# A minibinder against the pyruvate dehydrogenase E1 beta subunit

The binder covers an exposed strand and nearby loops on a bacterial pyruvate dehydrogenase E1 beta subunit, where acidic side chains surround a hydrophobic patch. The first strand of the 64-residue binder pairs with the target strand, and its second helix lies across the patch and loops. All structures and binding effects described here are computed, not measured.

Target sequence, possibly a single domain of the subunit: MVKNVIMPKVSDVMENGTVASWLKKEGDKVEKGEPLLEIEVEKAIMEIESEYDGYLRKILVKEGETVPVGTILAYITDTLDENIPE

Starting binder: SFRRLRFRTERSAREFVRLARQQGFRADLLFYERDPRGRWYVYFSRAYYRFMNVLYYIIRAIRD

Backbone model:
Amino acid sequence: MVKNVIMPKVSDVMENGTVASWLKKEGDKVEKGEPLLEIEVEKAIMEIESEYDGYLRKILVKEGETVPVGTILAYITDTLDENIPE
Amino acid sequence: SFRRLRFRTERSAREFVRLARQQGFRADLLFYERDPRGRWYVYFSRAYYRFMNVLYYIIRAIRD
Repeated sequence: MVKNVIMPKVSDVMENGTVASWLKKEGDKVEKGEPLLEIEVEKAIMEIESEYDGYLRKILVKEGETVPVGTILAYITDTLDENIPE
Repeated sequence: SFRRLRFRTERSAREFVRLARQQGFRADLLFYERDPRGRWYVYFSRAYYRFMNVLYYIIRAIRD
């Protein structure tokens, strides 16, 4: 099953976020609650945890890119052989 | 458990904590700690996620 990692809305007034860094690589196993990426929020960098157990299959938004809240940043799947959207 | 914010300067991290204290955030649940690599971290309890709007505004108010 494909699960979407989205740019979170960390405050009511947040419209966009910047991916500062990815803390995991494509193919890595991830656990729920594990730091997955860092986002830039104004003058600070915030760690964002994975909401899912699984494998980080594809990173869609690169480090340094700014995207709207709700944008799909990556795909996590239960197994490495699942189909993912292209 | 705790989460962290990383600031570009020690001044910004200390100002964030000072302003957060003024809003009633507790020292044992929100505090400054420097990483061994010289980075400026503020740790806060996950219980404070419900107040992220306040923390976000404090971040915006900080002057570098």

Each design is compared with its parent, the best design up to that point. Mutations are always in the binder and carry forward only where stated.

## The hydrophobic patch and neighboring loops

The first design is Leu5Ile + Glu15Arg + Met52Phe. Leu5, on the first strand, rests against target Ala44 and Met46, and Met52, on the second helix, also meets Met46. Glu15, on the first helix, has no steady target contact. The design ranks far lower than its parent and yields no reliable bound structure. Reshaping both side chains around target Met46 may spoil the fit, though no single mutation can be blamed.

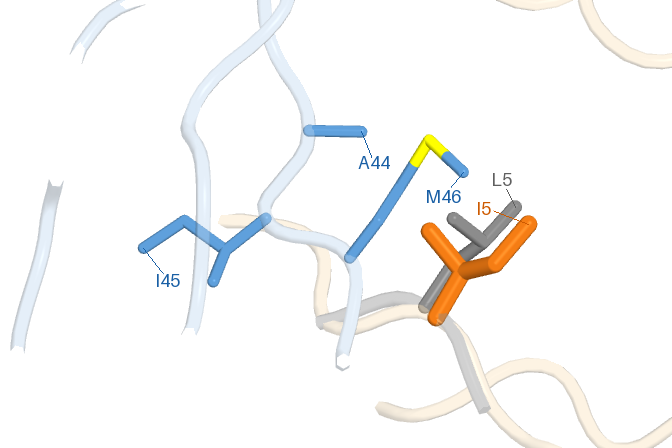
Leu5Ile beside target Ala44, Ile45 and Met46, with the old side chain in gray, the new one in orange and target residues in blue. Dashes in these pictures mark polar contacts in a single prediction; only those that persist from model to model count as bonds in the text.

Tyr57Ala removes a ring on the second helix that leans on target Val13. This design is expected to be a much stronger binder and becomes the parent. Ala57 makes no steady target contact, but binder Tyr56 now also reaches target Val41. The bulky ring may have kept its neighbor from settling fully against the loops.

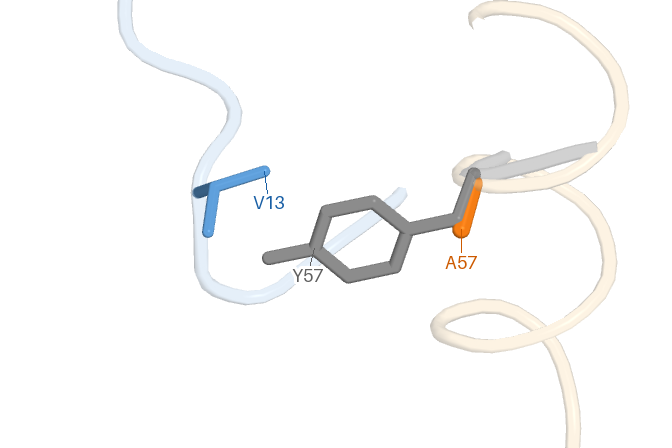
Tyr57Ala beside target Val13.

Arg60, further along the helix, lies against target Glu42 and forms a salt bridge with it. Arg60Ala is predicted to weaken binding greatly. The binder can no longer be placed with confidence, plausibly because alanine has neither the reach nor the charge to engage the glutamate.

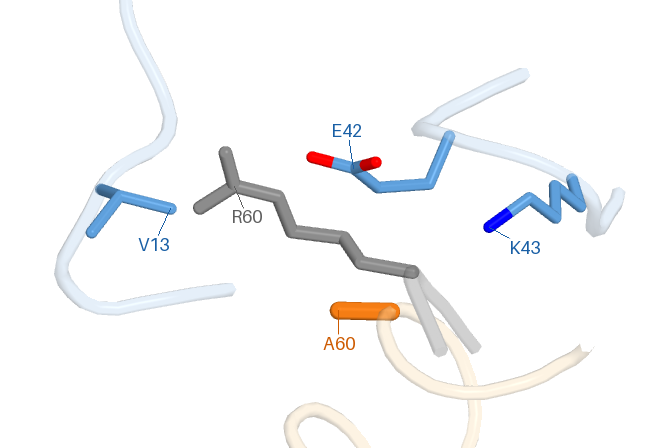
Arg60Ala with target Val13, Glu42 and Lys43.

## The paired strand and its acidic flanks

Arg3Glu + Leu5Val + Arg6Ala alters the first strand. Arg3 forms a salt bridge with target Glu49 and a hydrogen bond to the Glu47 backbone, while Leu5 touches target Met46. Arg6 pairs with target Glu38, rests on Ile45 and shares a backbone hydrogen bond with it. The combination ranks far lower.

Ala6 keeps only the backbone bond, Val5 meets target Ala44 instead, and Glu3 has no steady partner. Binder Arg8 gains a salt bridge to target Glu40, but binder Arg46 loses its own to target Glu49, among other shifts. Backbone pairing appears unable to make up for poorer charge matching.

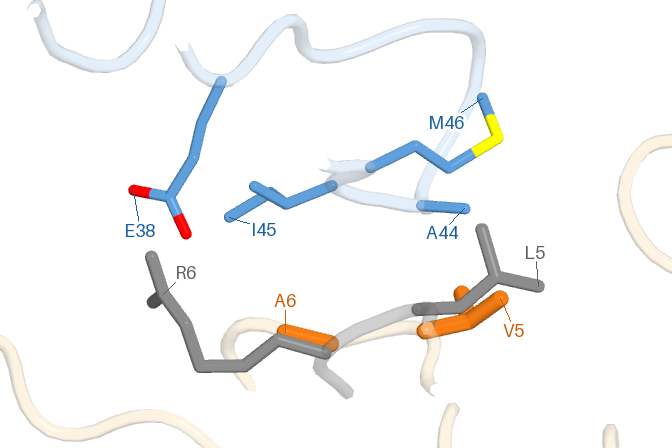
Arg6Ala and Leu5Val with target Glu38, Ala44, Ile45 and Met46.

Arg46Lys + Met52Trp + Asp64Gln changes, respectively, a salt-bridge partner of target Glu49, a contact with target Met46, and a terminal residue that grazes target Lys43. A much weaker binder is expected, and no dependable complex emerges. Tryptophan may crowd the patch, although its effect is not separated from the others.

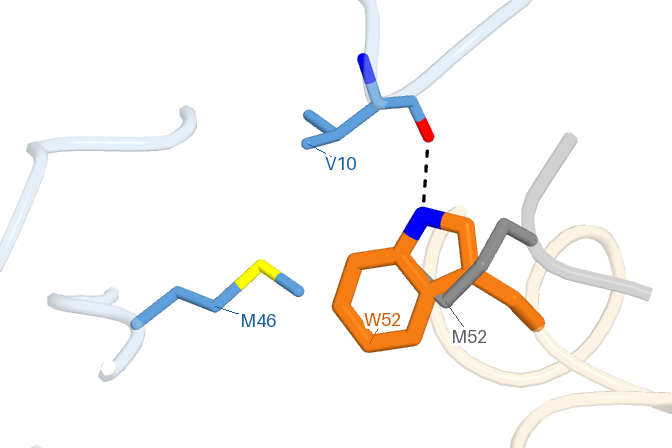
Met52Trp with target Val10 and Met46.

In Arg6Leu + Phe7Tyr + Tyr49Gln, the original arginine engages target Glu38 and Ile45, the phenylalanine covers target Ala44, and the tyrosine, on the second helix, brushes target Met46. The design ranks far below the parent, and its position on the target is uncertain. Lost charge and added polarity near the patch could both contribute.

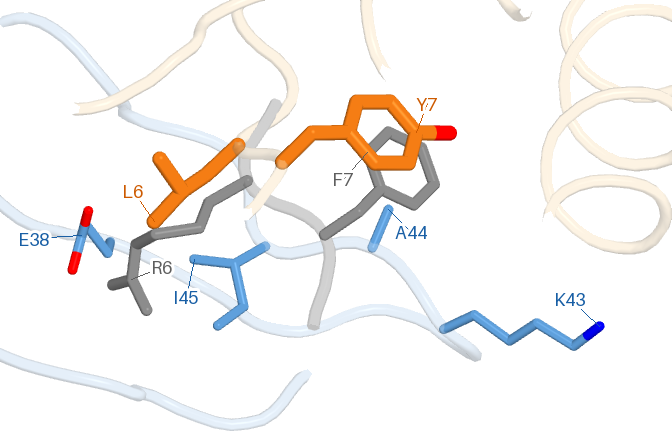
Arg6Leu and Phe7Tyr with target Glu38, Lys43, Ala44 and Ile45.

Leu5Arg + Arg6Lys + Asn53Ser replaces the leucine on target Met46, the arginine at target Glu38 and Ile45, and a helix asparagine that hydrogen-bonds to target Ser11 and Asp12. Together they are predicted to weaken binding sharply, leaving no convincing complex. Possible causes include a charge on the hydrophobic patch and a serine too short to reach the loop.

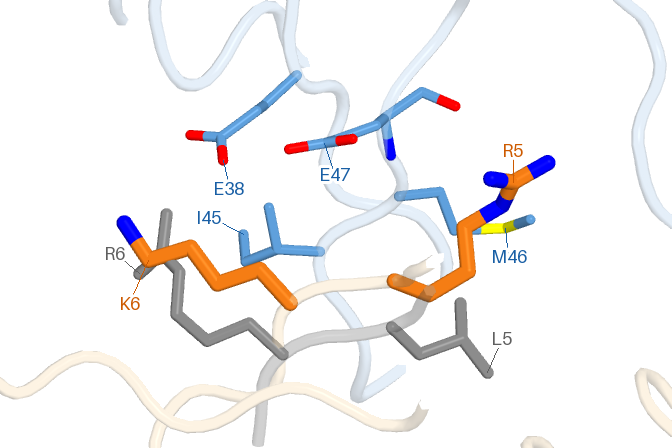
Arg6Lys and Leu5Arg with target Glu38, Ile45, Met46 and Glu47.

Ile59Ala trims a helix side chain nestled against target Glu42, Lys43 and Ala44, where a loop leads into the paired strand. It ranks far lower, with no reliable placement. Alanine probably leaves a gap where isoleucine fills the space between helix and target.

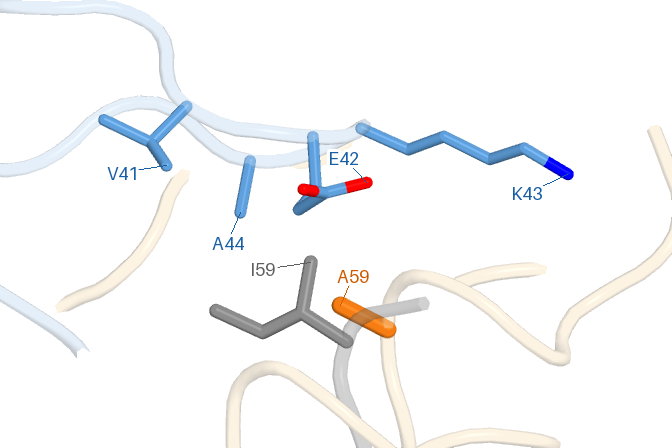
Ile59Ala with target Val41, Glu42, Lys43 and Ala44.

Arg6Met changes only the residue that pairs with target Glu38 and lies along Ile45. The result is expected to be a much weaker binder, and its bound arrangement is unresolved. Since methionine is also long and flexible, the charged tip of arginine seems to be what matters.

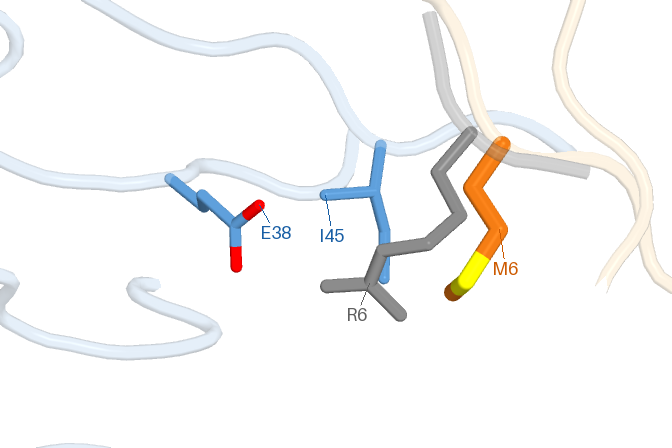
Arg6Met with target Glu38 and Ile45.

## The loop-facing helix and the interface edges

Binder Tyr56 sits between the target loops, touching Val10, Ser11, Val13, Met14, Val41 and Glu42, and hydrogen-bonding to Glu42. Tyr56His ranks lower. Histidine hydrogen-bonds to target Ser11 and Glu42 but packs only against Ser11 and Val41, suggesting that polar bonds do not replace the larger ring's hydrophobic coverage.

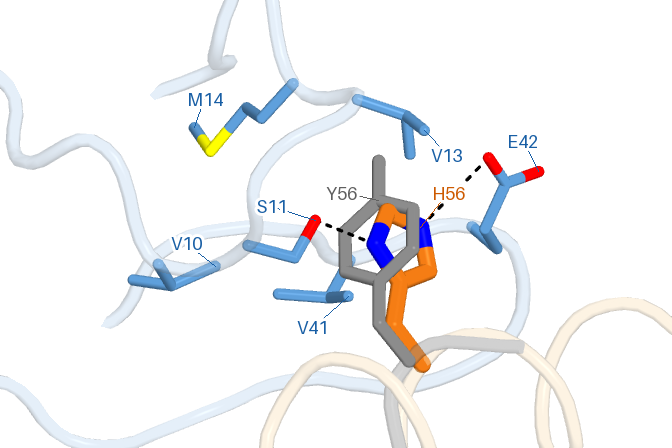
Tyr56His with target Val10, Ser11, Val13, Met14, Val41 and Glu42.

Arg4Met + Phe7Trp + Arg60Gln replaces the arginines paired with target Glu47 and Glu42 and enlarges the ring on target Ala44. This is predicted to weaken binding greatly, and no trustworthy complex results. The missing charges are a likely cause, though the larger ring may contribute.

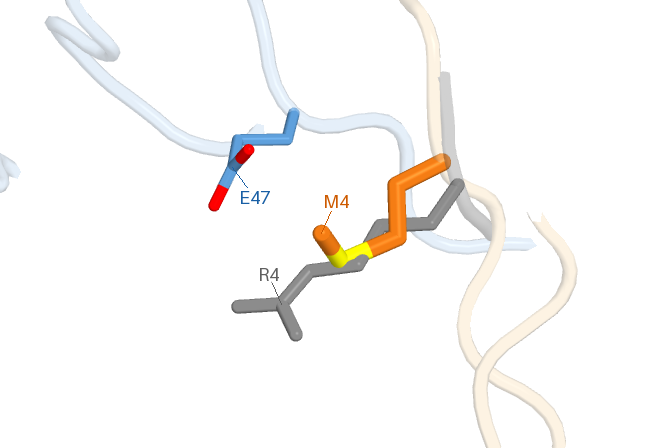
Arg4Met beside target Glu47.

Tyr56Leu puts an aliphatic side chain in place of the ring that spans the target loops and bonds to Glu42. The design ranks far lower and has no well-defined binding mode. Hydrophobicity alone appears insufficient at this position.

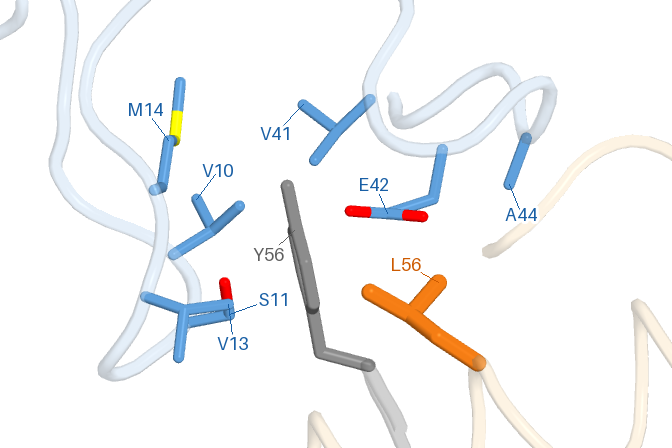
Tyr56Leu with target Val10, Ser11, Val13, Met14, Val41, Glu42 and Ala44.

Arg3Lys + Leu5Ile + Asp64Arg alters the arginine at target Glu47 and Glu49, the leucine on target Met46, and the terminal residue near target Lys43. A much weaker binder is expected, with no secure placement. The strand may need particular shapes as well as the right chemistry, but the terminal charge reversal could also be responsible.

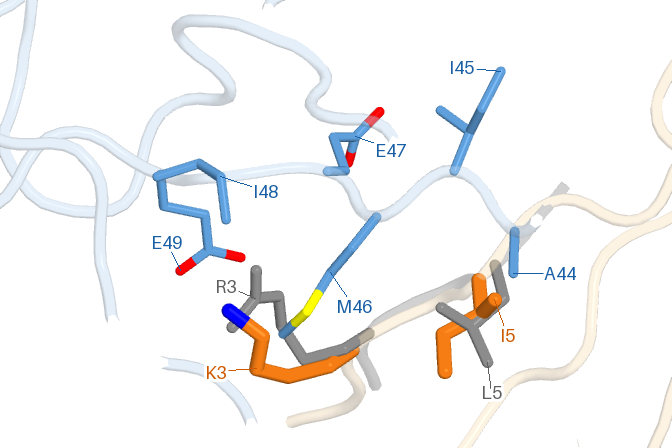
Arg3Lys and Leu5Ile with the target stretch from Ala44 to Glu49.

Ile62, in the binder's tail, makes a backbone hydrogen bond to target Lys43. With Ile62Trp the design ranks far lower and gives no reliable complex. A backbone contact does not explain a side-chain preference, although a bulky indole might displace the tail.

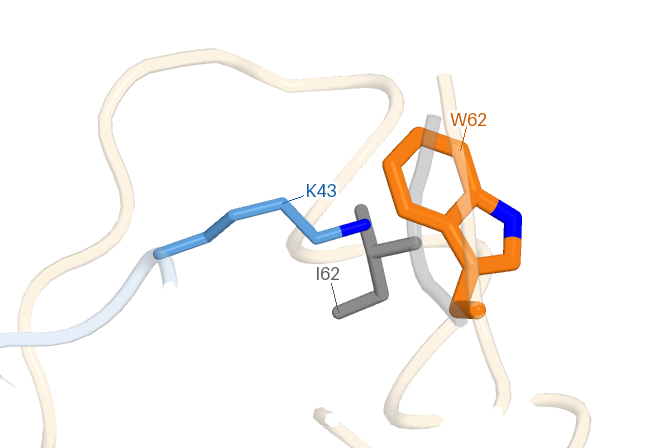
Ile62Trp beside target Lys43.

Tyr56Ile swaps the ring between the target loops for a beta-branched side chain. It is predicted to weaken binding. Ile56 still touches target Val10, Ser11 and Val41 but loses Val13, Met14 and Glu42, which probably accounts for the drop. The contacts do not explain why it fares better than leucine.

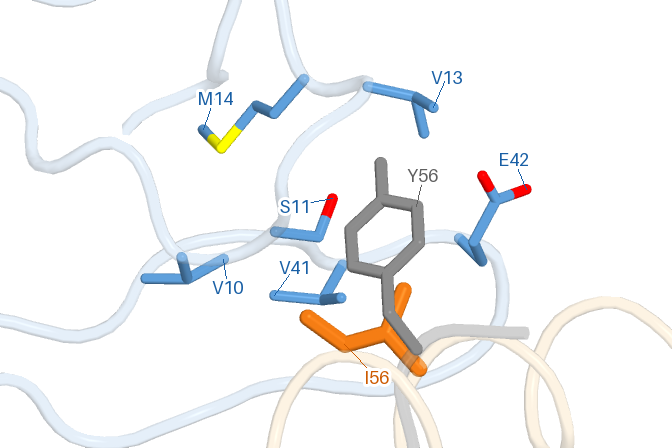
Tyr56Ile with target Val10, Ser11, Val13, Met14, Val41 and Glu42.

Arg60Gly removes the side chain paired with target Glu42. The design ranks far lower, and its docking is uncertain. As with alanine, the missing salt bridge is the likely cause, and glycine may also loosen the helix.

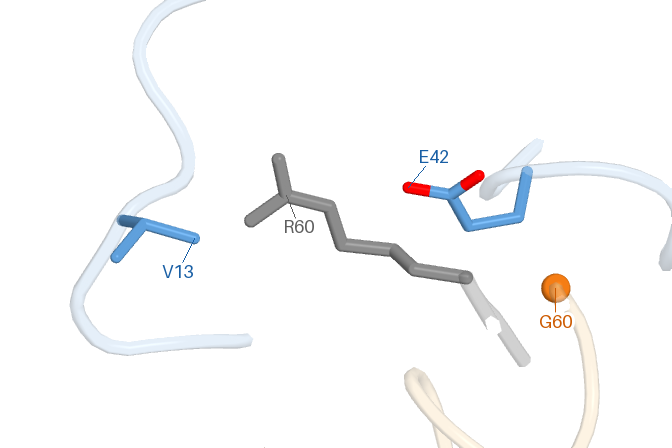
Arg60Gly with target Val13 and Glu42.

Met52Phe + Asn53Tyr + Tyr56Ile changes the helix's contact with target Met46, its hydrogen bonds to target Ser11 and Asp12, and its loop-spanning ring. This design is expected to be a much weaker binder and has no clear bound structure. The drop exceeds that of Tyr56Ile alone, so one or both new aromatic residues probably fit poorly.

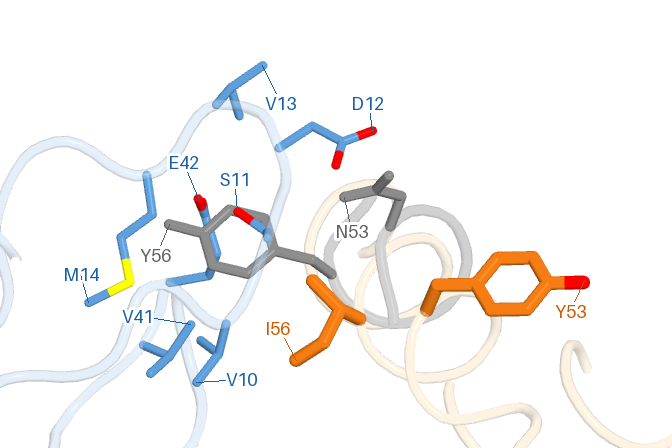
Tyr56Ile and Asn53Tyr with target Val10 through Met14, Val41 and Glu42.

## Around target Met46 and Lys43

Tyr49Met replaces the helix tyrosine that only skims target Met46. The design ranks higher and becomes the parent. Met49 now packs against that methionine, perhaps because a flexible nonpolar chain can follow a surface that the rigid ring hardly reaches.

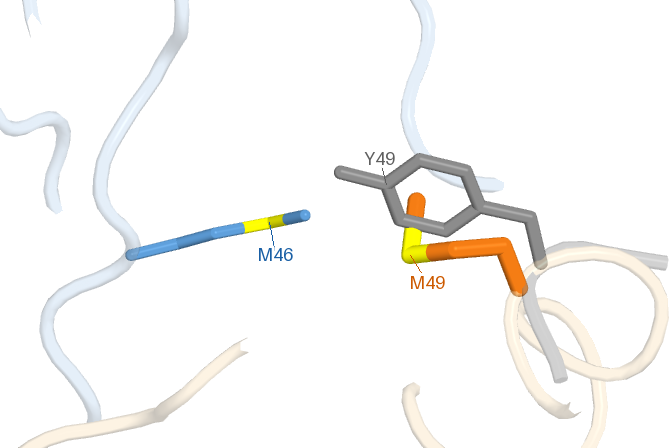
Tyr49Met beside target Met46.

Phe31Trp + Ile62Val + Arg63Pro changes the second strand and the tail. Phe31 and Arg63 have no steady target contact, and in this parent Ile62 only grazes target Lys43. The combination is predicted to strengthen binding and is kept. Val62 makes a backbone hydrogen bond to target Lys43, Pro63 lightly touches the same residue, and binder Leu5 regains target Ala44. Trp31 has no steady target partner. Proline may steady the tail, but the gain cannot be assigned to any one mutation.

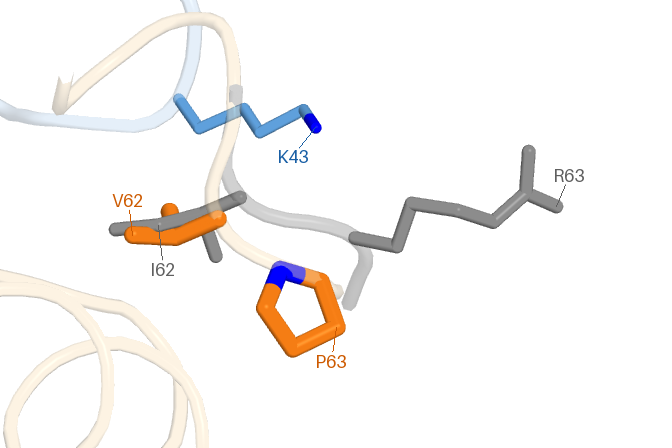
Ile62Val and Arg63Pro beside target Lys43.

## The whole interface

The best design overall carries Phe31Trp + Tyr49Met + Tyr57Ala + Ile62Val + Arg63Pro. It ranks far higher than the starting binder, and its interface is predicted with confidence.

Final binder: SFRRLRFRTERSAREFVRLARQQGFRADLLWYERDPRGRWYVYFSRAYMRFMNVLYAIIRAVPD

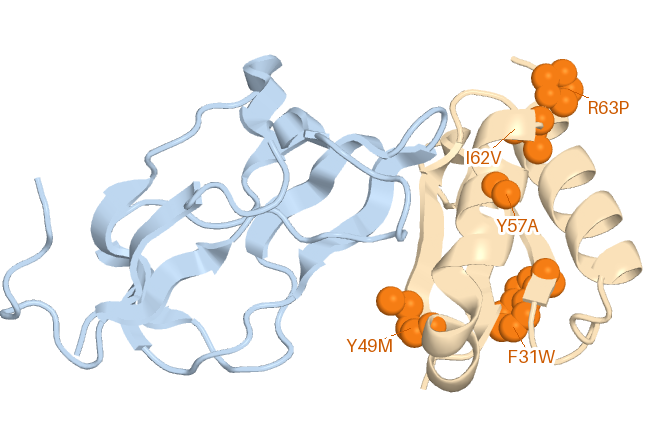
The final complex, with the target in pale blue, the binder in pale orange and side chains that differ from the start as orange spheres.

The predictions favor a binder strand that pairs with the backbone of target Ile45, with arginines facing the surrounding glutamates. Binder Arg3 and Arg46 meet target Glu49, while binder Arg4, Arg6 and Arg60 meet target Glu47, Glu38 and Glu42, respectively. The evidence is clearest for Arg6 and Arg60, where single neutral replacements rank far lower.

Over target Ala44 and Met46, the favored binder side chains are nonpolar: Leu5, Phe7, Met49 and Ile59. At the target loops, the predictions prefer binder Tyr56 for broad packing and a hydrogen bond, with a small residue beside it at position 57. The best design also keeps the hydrogen bonds of Asn53 and a compact residue at position 62.

The predictions argue against neutralizing the binder's interface arginines, shortening Ile59, replacing Tyr56 or placing tryptophan at position 62. Aromatic residues at positions 52 and 53 and substitutions at Leu5 or Phe7 also look unfavorable, though these appear only alongside other mutations.